# Varying a minibinder against a RiboL-PSP-HEPN protein

The target is a RiboL-PSP-HEPN domain-containing protein from Pseudomonadota.

Target sequence: MAKANSNAHREKSSKPYNERTDLEKLQSQWTKLSGLHLREEPSAAIVRCATAAEIAANYAIRTEWARKTEFDDTIVDMFLRWANGLPLKVTRLFVPIYFETPDKSPIGKALKASAEKINTVRNAVVHQGAFSNPEEAEAVIAEAKAFINTIVGLSIEGFDIEAAAREWQASRKSEGGE

Starting binder sequence: SKREEAKREVLRRFRASSSDEEEKENFVQMVLLSLAGYGGAENPIVRRNLRYLSRIFGIPLEELIEMYREVYAEYGD

Here is the predicted structure of the unmutated complex.
């Protein structure tokens, strides 16, 4: 049923975005990022990789939340809304729940630092109208990739967002092709 | 149920909150209401989740337990 979706729509091989899991949303965002021309759209690339990083944080939070608590989706959605933006999600929600000793975790510290770097560049573009260049975009994309692989990798061993996005895209073309 | 109606009202207030403190208060209330279906303050599930809530919001655990007892008295099964 799932792969042979009976919904019989020309775009039925790819789900509507609102029906996708966090992981599928992440893979979709990374695929769209990979399609941007950095020489022409470096600011768009920065915003998109920051979005992907935030989706990865949402995934990690929901996964850990489901593992450790009895809170339903309504409560989790309230947490995610309350901790708005990537740095707050990492510092308020993920690190305090995942690590037994948050202050002593090198991975926790790295996630916090990376979230701040990504958010700083994204905010400069979005709120201050700063123009970016391809080199800056490449740097923050590399930072976002490392962040995503680290935080998702805590629950999916060996996770590689580039490989996952390629496989997801190939799967869509196979199903959408004839 | 009375508890489910309370949860819906708290969610409305959370979404309409105009300050960080008001938002936090409504959020804490929502969590306490949700836990009330599991049992009183001695229930291990309740205690574990209150400890997480304490770590997230920086509210002393004993304070959360007292708040929970009041919620459970009114909305518990």
């Amino acid at each position: 049923m799932a792969k042979a979706n009976s919904n019989a729509h020309r775009e039925k091989s790819s789900k509507p975005y609102n029906e996708r899991t966090d992981l599928e949303k992440l893979q979709s965002q990374w695929t769209k990022l990979s399609g941007l021309h950095l020489r022409e759209e470096p600011s768009a690339a920065i915003v998109r990789c920051a979005t992907a990083a935030e989706i990865a944080a949402n995934y990690a939070i929901r996964t850990e939340w489901a593992r450790k608590t009895e809170f339903d989706d309504t409560i989790v959605d309230m947490f995610l809304r309350w901790a708005n933006g990537l740095p707050l999600k990492v510092t308020r929600l993920f690190v305090p729940i995942y690590f037994e000793t948050p202050d002593k975790s090198p991975i926790g510290k790295a996630l916090k630092a990376s979230a701040e770097k990504i958010n700083t560049v994204r905010n400069a573009v979005v709120h201050q109208g700063a123009f970016s260049n391809p080199e800056e975009a490449e740097a923050v994309i590399a930072e976002a990739k490392a962040f995503i692989n680290t935080i998702v990798g805590l629950s999916i061993e060996g996770f590689d967002i580039e490989a996952a996005a390629r496989e997801w895209q190939a799967s869509r073309k196979s199903e959408g092709g004839e | 149920s009375k508890r489910e109606e309370a949860k819906r009202e708290v969610l409305r207030r959370f979404r309409a909150s105009s300050s960080d403190e008001e938002e936090k208060e409504n959020f804490v209330q929502m969590v306490l209401l949700s836990l009330a279906g599991y049992g009183g303050a001695e229930n291990p599930i309740v205690r574990r989740n209150l400890r997480y809530l304490s770590r997230i919001f920086g509210i002393p655990l004993e304070e959360l337990i007292e708040m929970y007892r009041e919620v459970y008295a009114e909305y518990g099964d």

All structures and mutation effects described here come from computation, not from experiment.

## Trial 1: L35→W and Y52→M

For binding to the target, L35→W with Y52→M is predicted to be inconsequential. In the binder's second helix, W35 rests against target F71, as the leucine does. In the third helix, replacing Y52 with methionine keeps target I97 but trades K68 and T69 for W65. Binder R48 also loses its salt bridge to target E70. Gains and losses may cancel, and the starting sequence remains the best design so far.

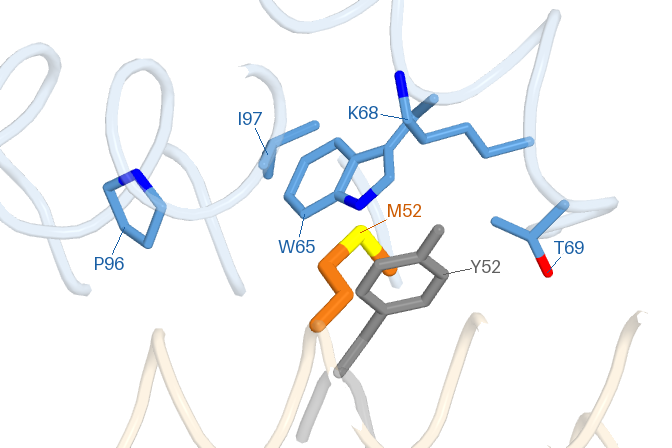
Y52→M beside target W65, K68, T69 and I97, with the old side chain in gray, the new one in orange and target residues in blue. Throughout, dashed lines are the polar contacts of just the one model drawn; the discussion ignores those that don't recur across predictions.

## Trial 2: F14→L and I56→E

The F14→L, I56→E variant is expected to lose much of its affinity for the target. It cannot be placed reliably, so only the old contacts offer clues. Binder F14, in the first helix, lies against target M78, while I56, in the third, sits among target W65, F79, W82 and I97. Burying a carboxylate in such oily surroundings is probably costly. Neither mutation is kept.

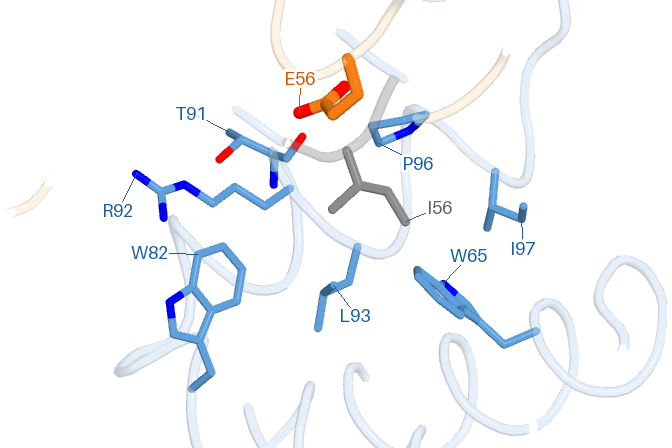
I56→E with target W65, W82, L93 and I97.

## Trial 3: F14→L and R55→L

What is modeled here is F14→L with R55→L, and it appears to enhance binding greatly. Binder L14 retains the contact with target M78. In the third helix, position 55 gives up hydrogen bonds to the backbone of target P96 and F99 and leans on E100, which now also hydrogen-bonds to binder Y52. That rearrangement may explain the gain, though neither mutation is tested alone. Since L14 is acceptable here, E56 looks like the liability in trial 2. This variant becomes the best design so far.

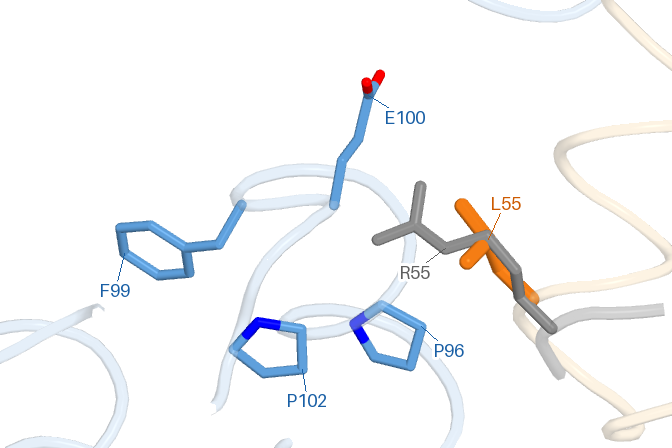
R55→L near target P96, F99, E100 and P102.

## Trial 4: F27→A and N49→E

Assuming the binder acquires F27→A and N49→E, the complex is predicted to be far less stable. F27, in the second helix, spans target M78, F79 and W82, whereas alanine reaches only M78. E49, in the third helix, preserves the asparagine's contacts, including a hydrogen bond to the backbone of target E70, but brings a negative charge beside that acidic residue. Lost packing or repulsion could be responsible, and the pair is dropped.

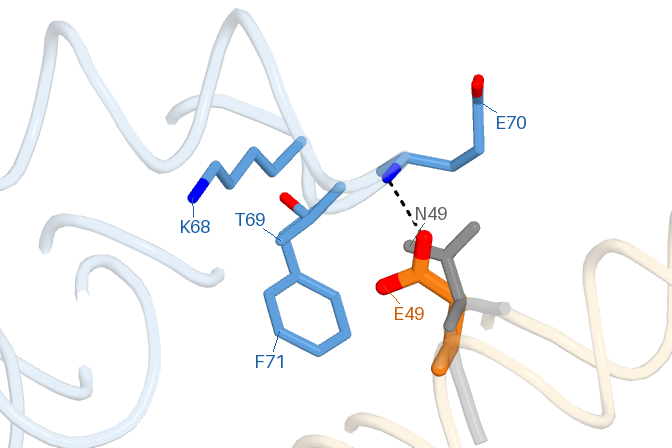
N49→E alongside target T69, E70 and F71.

## Trial 5: L14→F and Y52→N

In terms of predicted binding, L14→F with Y52→N makes the binder far inferior to the best design so far. Position 14 meets target M78 either way. The short N52 still touches target T69 and I97, but loses K68 and the hydrogen bond to E100, and binder L55 parts from E100 too. The tyrosine's reach plausibly matters, although restoring F14 may contribute. The binder keeps L14 and Y52.

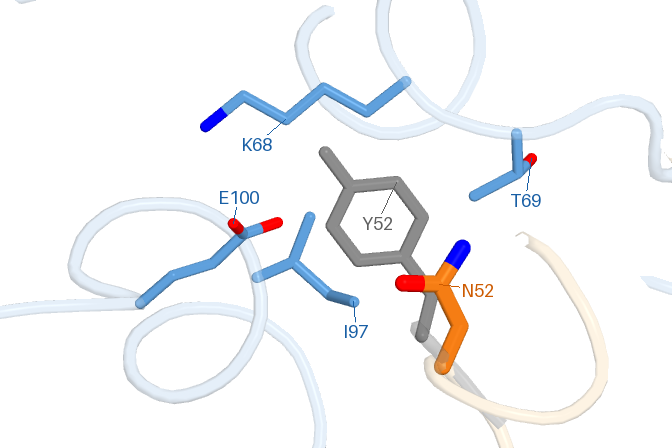
Y52→N with target K68, T69, I97 and E100.

## Trial 6: L14→R and L55→V

For binding to the target, L14→R with L55→V is computed to be very harmful. Binder R14 leaves target M78 and only grazes W82, while V55 leaves E100 and just brushes P96. The hydrogen bond from binder Y52 to target E100 also disappears. A charged side chain is a poor partner for methionine, and valine is shorter and less comfortable in a helix than leucine, so both mutations may hurt. Neither is carried forward.

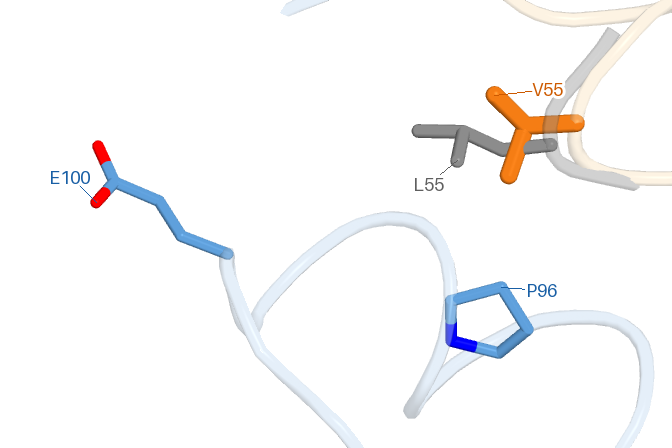
L55→V near target P96 and E100.

## Trial 7: F27→W and Y38→H

The F27→W, Y38→H variant is predicted to lose a great deal of affinity. Binder W27 covers target M78, F79 and W82, so the larger ring finds no new partner. Further along the second helix, H38 still touches target E70 but lacks the tyrosine's hydrogen bond. Binder R48 also loses its links to target E70 and the K68 backbone. A weakened polar network is one possible cause, and crowding at position 27 is another. Both mutations are set aside.

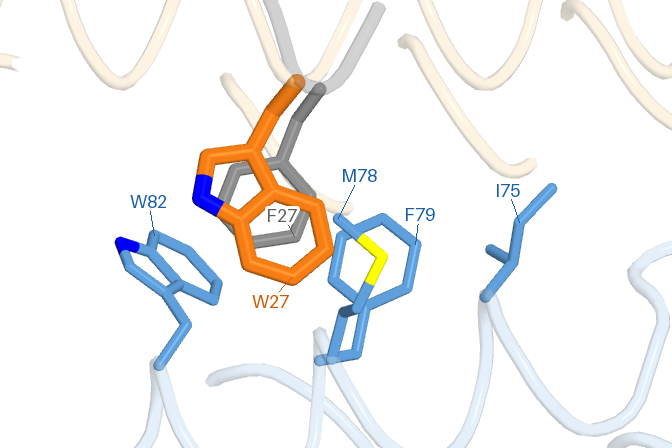
F27→W facing target I75, M78, F79 and W82.

## Trial 8: S34→V and L53→F

The model now takes S34→V with L53→F, which appears to impair binding severely. Both original residues only skim the target. V34, in the second helix, now meets target F71, and F53, in the third, reaches W65, F71 and F79. However, binder N49 loses its hold on target E70 and F71, including the backbone hydrogen bond. The added bulk may displace an interaction worth more than the new packing. The best design so far stands.

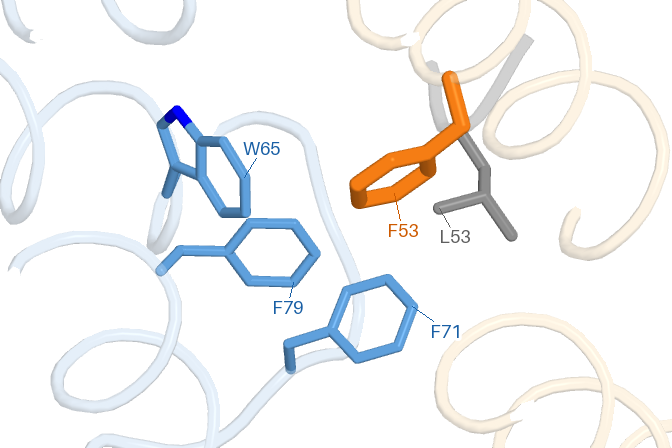
L53→F among target W65, F71 and F79.

## Trial 9: M30→Y and V31→A

If the binder acquires M30→Y and V31→A in its second helix, the complex is expected to be much less stable. Y30 adds target T74 to the methionine's partners, I75 and M78. A31 keeps target F71 but no longer reaches I75 or F79, and farther away, binder Y52 and L55 lose target E100. Trimming the valine could leave a gap in the hydrophobic interface, but this trial cannot separate the two mutations. Both are discarded.

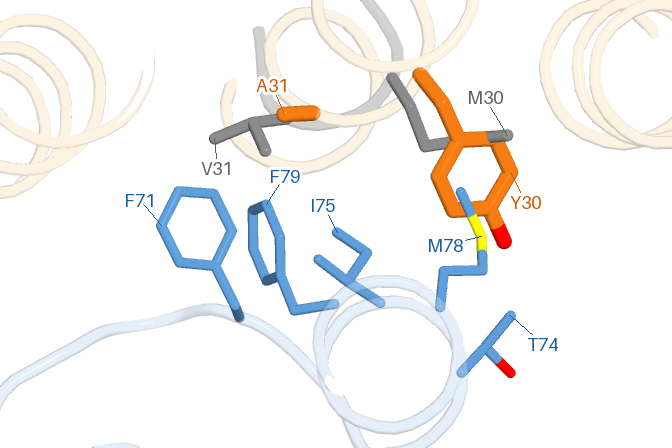
M30→Y and V31→A with target F71, T74, I75, M78 and F79.

## Trial 10: R48→D and Y52→W

In terms of modeled binding, R48→D with Y52→W leaves the binder well below the best design so far. R48, in the third helix, forms a salt bridge with target E70 and a hydrogen bond to the K68 backbone. Aspartate makes no lasting contact and may be repelled by E70. Binder W52 retains the tyrosine's packing partners but hydrogen-bonds to the backbone of target K68 instead of to E100. Either change could be costly, and neither is kept.

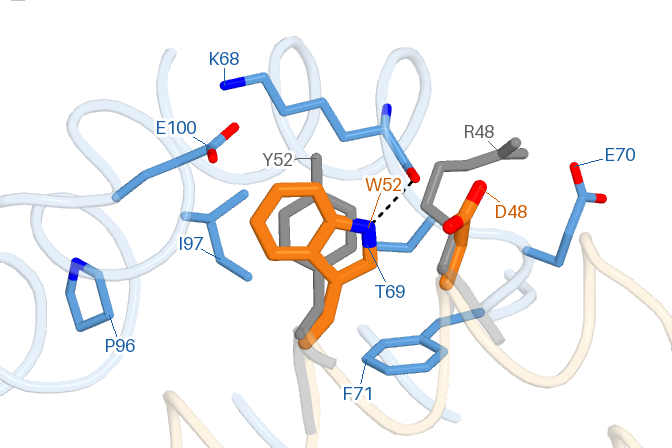
Y52→W and R48→D near target K68, T69, E70, I97 and E100.

## Trial 11: F27→A and F57→V

For binding to the target, F27→A with F57→V is predicted to be beneficial. Binder A27 touches target M78 and F79 but not W82, while V57, in the third helix, keeps both F79 and W82. New hydrogen bonds run from the backbones of binder L14 and D20 to target R81 and W82, respectively. Removing two bulky rings may let this side of the binder settle closer.

F27→A also features in trial 4, so that loss probably reflects N49→E, unless A27 needs V57 beside it. This variant becomes the best design so far.

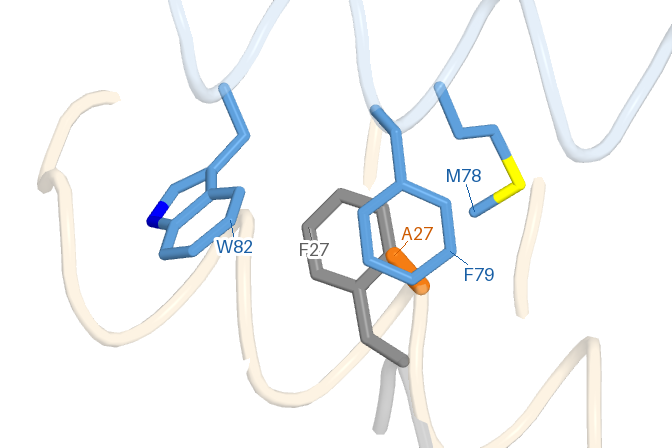
F27→A opposite target M78, F79 and W82.

## Trial 12: L14→T and N26→F

The L14→T, N26→F variant is expected to keep roughly the affinity of the best design so far. Binder T14 stops packing against target R81, yet retains its backbone hydrogen bond to that residue and its contact with M78. This may be why the smaller side chain is tolerated. Position 26, in the second helix, hardly reaches target M78 as either residue. With no clear gain, the pair is not adopted.

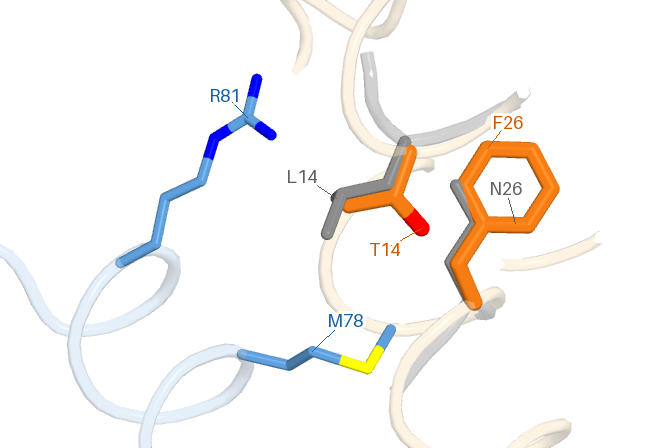
L14→T and N26→F with target M78 and R81.

## Trial 13: E23→L and K24→R

Modeled next is E23→L with K24→R, both in the second helix, and binding appears unaffected. L23 still lies against target R81 and W82 but cannot form the glutamate's salt bridge to R81. R24 rests on target W82, as lysine does. The backbone of binder D20 loses its hydrogen bond to target W82, while binder R51 gains one to the backbone of target E100. These exchanges may balance, and the binder keeps E23 and K24.

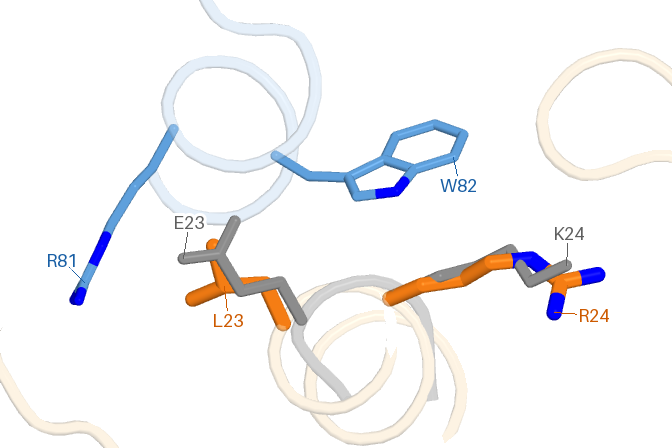
E23→L and K24→R beside target R81 and W82.

## Trial 14: E23→L and M30→Y

Assuming the binder acquires E23→L and M30→Y, the complex is computed to be about as stable as before. L23 again preserves packing without the salt bridge to target R81, suggesting that this charge pair is dispensable. Y30 again adds target T74 to I75 and M78. Its tolerance here points to V31→A as the likelier problem in trial 9, although the surrounding sequence has changed. Neither mutation is carried forward.

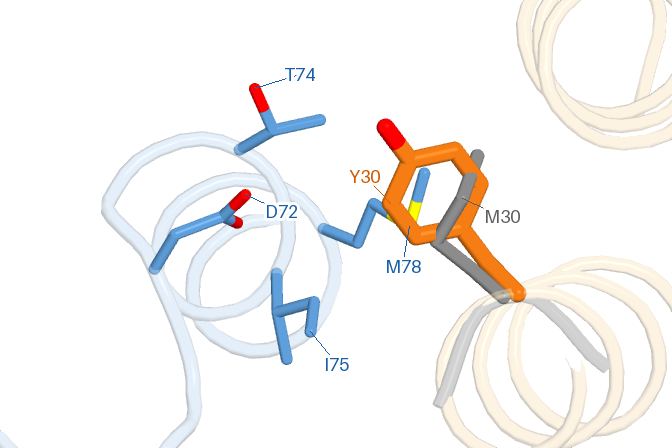
M30→Y near target T74, I75 and M78, with the old binder laid onto the new pose.

## Trial 15: A27→S and M30→I

In terms of predicted binding, A27→S with M30→I puts the binder on par with the best design so far. S27 is nearly as small as alanine and keeps target M78 and F79. I30 holds target M78 but loses I75. Binder L14 and E23 loosen their contact with target R81, while binder D20 gains packing against target W82. Both positions seem to allow modest variation, and the best design so far is unchanged.

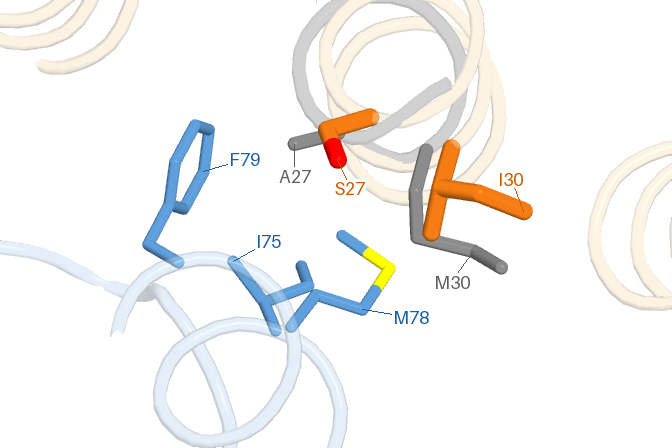
A27→S and M30→I with target I75, M78 and F79.

## Trial 16: V31→W and N49→K

For binding to the target, V31→W with N49→K is predicted to be strongly harmful. W31 adds target W65 and T69 to the valine's partners. K49 forms a salt bridge with target E70, and its backbone hydrogen-bond partner switches from E70 to T69. These contacts alone do not explain the drop. Binder D20, Y38 and Y52 each lose an interaction, hinting that the larger side chains disturb the overall fit. The pair is dropped.

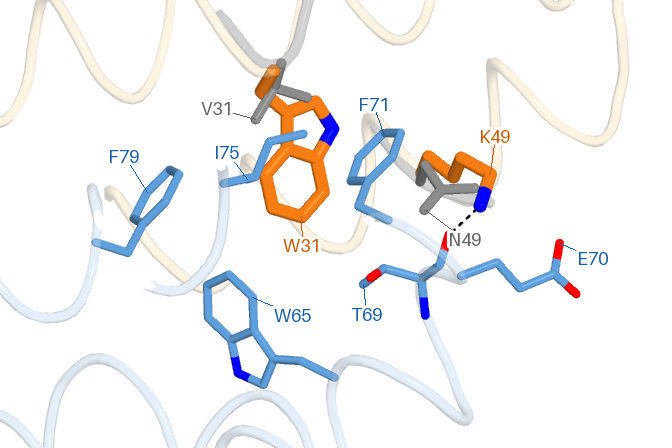
V31→W and N49→K among target W65, T69, E70, F71, I75 and F79.

## Trial 17: D20→W and I56→Q

The D20→W, I56→Q variant is expected to lose affinity sharply. D20, in the second helix, hydrogen-bonds to target W82 and forms a salt bridge with R92, whereas tryptophan merely rests against W82. Q56 gains target L93 and a hydrogen bond to the R92 backbone but loses W82 and I97. The binder shifts, and its L14 separates from target R81. As in trial 2, a polar residue at 56 may suit the hydrophobic patch poorly, though losing D20 could matter as much. Neither mutation is kept.

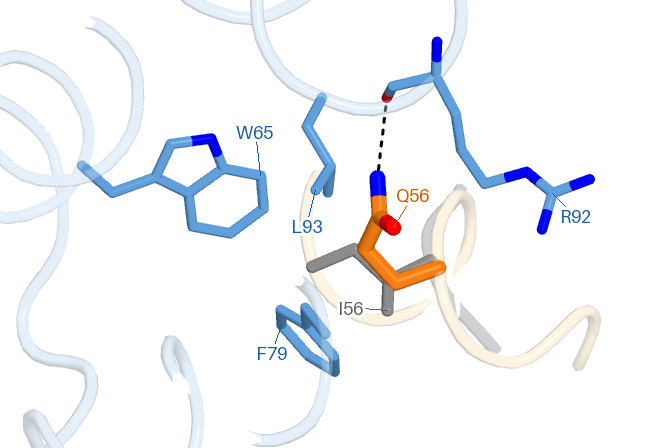
I56→Q near target W65, F79, R92 and L93, with the old binder laid onto the new pose.

## The final design and what the target wants

The best design overall comes from trial 11. It carries F14→L, F27→A, R55→L and F57→V, has a confidently modeled interface, and is predicted to bind far better than the start.

Final binder sequence: SKREEAKREVLRRLRASSSDEEEKENAVQMVLLSLAGYGGAENPIVRRNLRYLSLIVGIPLEELIEMYREVYAEYGD

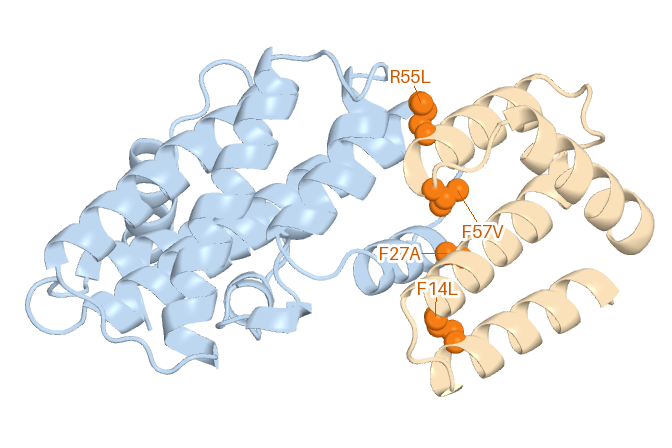
The whole final complex, with the target in pale blue, the binder in pale orange and side chains that differ from the start as orange spheres.

The predictions favor compact, mostly aliphatic side chains over the target's hydrophobic face of W65, F71, I75, M78, F79, W82 and I97. Binder V31 and I56 sit at the center, supported by L14, M30, L53 and the small pair A27 and V57.

Around that center, they favor matched polar groups. Binder Y38, R48 and N49 engage target E70, while Y52 hydrogen-bonds to target E100 with binder L55 packed alongside. Binder D20 meets target W82 and R92. Binder positions 23, 24, 26 and 30 appear more forgiving.

Because the mutations come in pairs, the warnings are inferences. The predictions argue against polar residues at binder position 56, acidic residues facing target E70, arginine at 14, and shortened side chains at 31, 38, 52 or 55. They also disfavor extra bulk near target F71, where added contacts come with the loss of existing ones.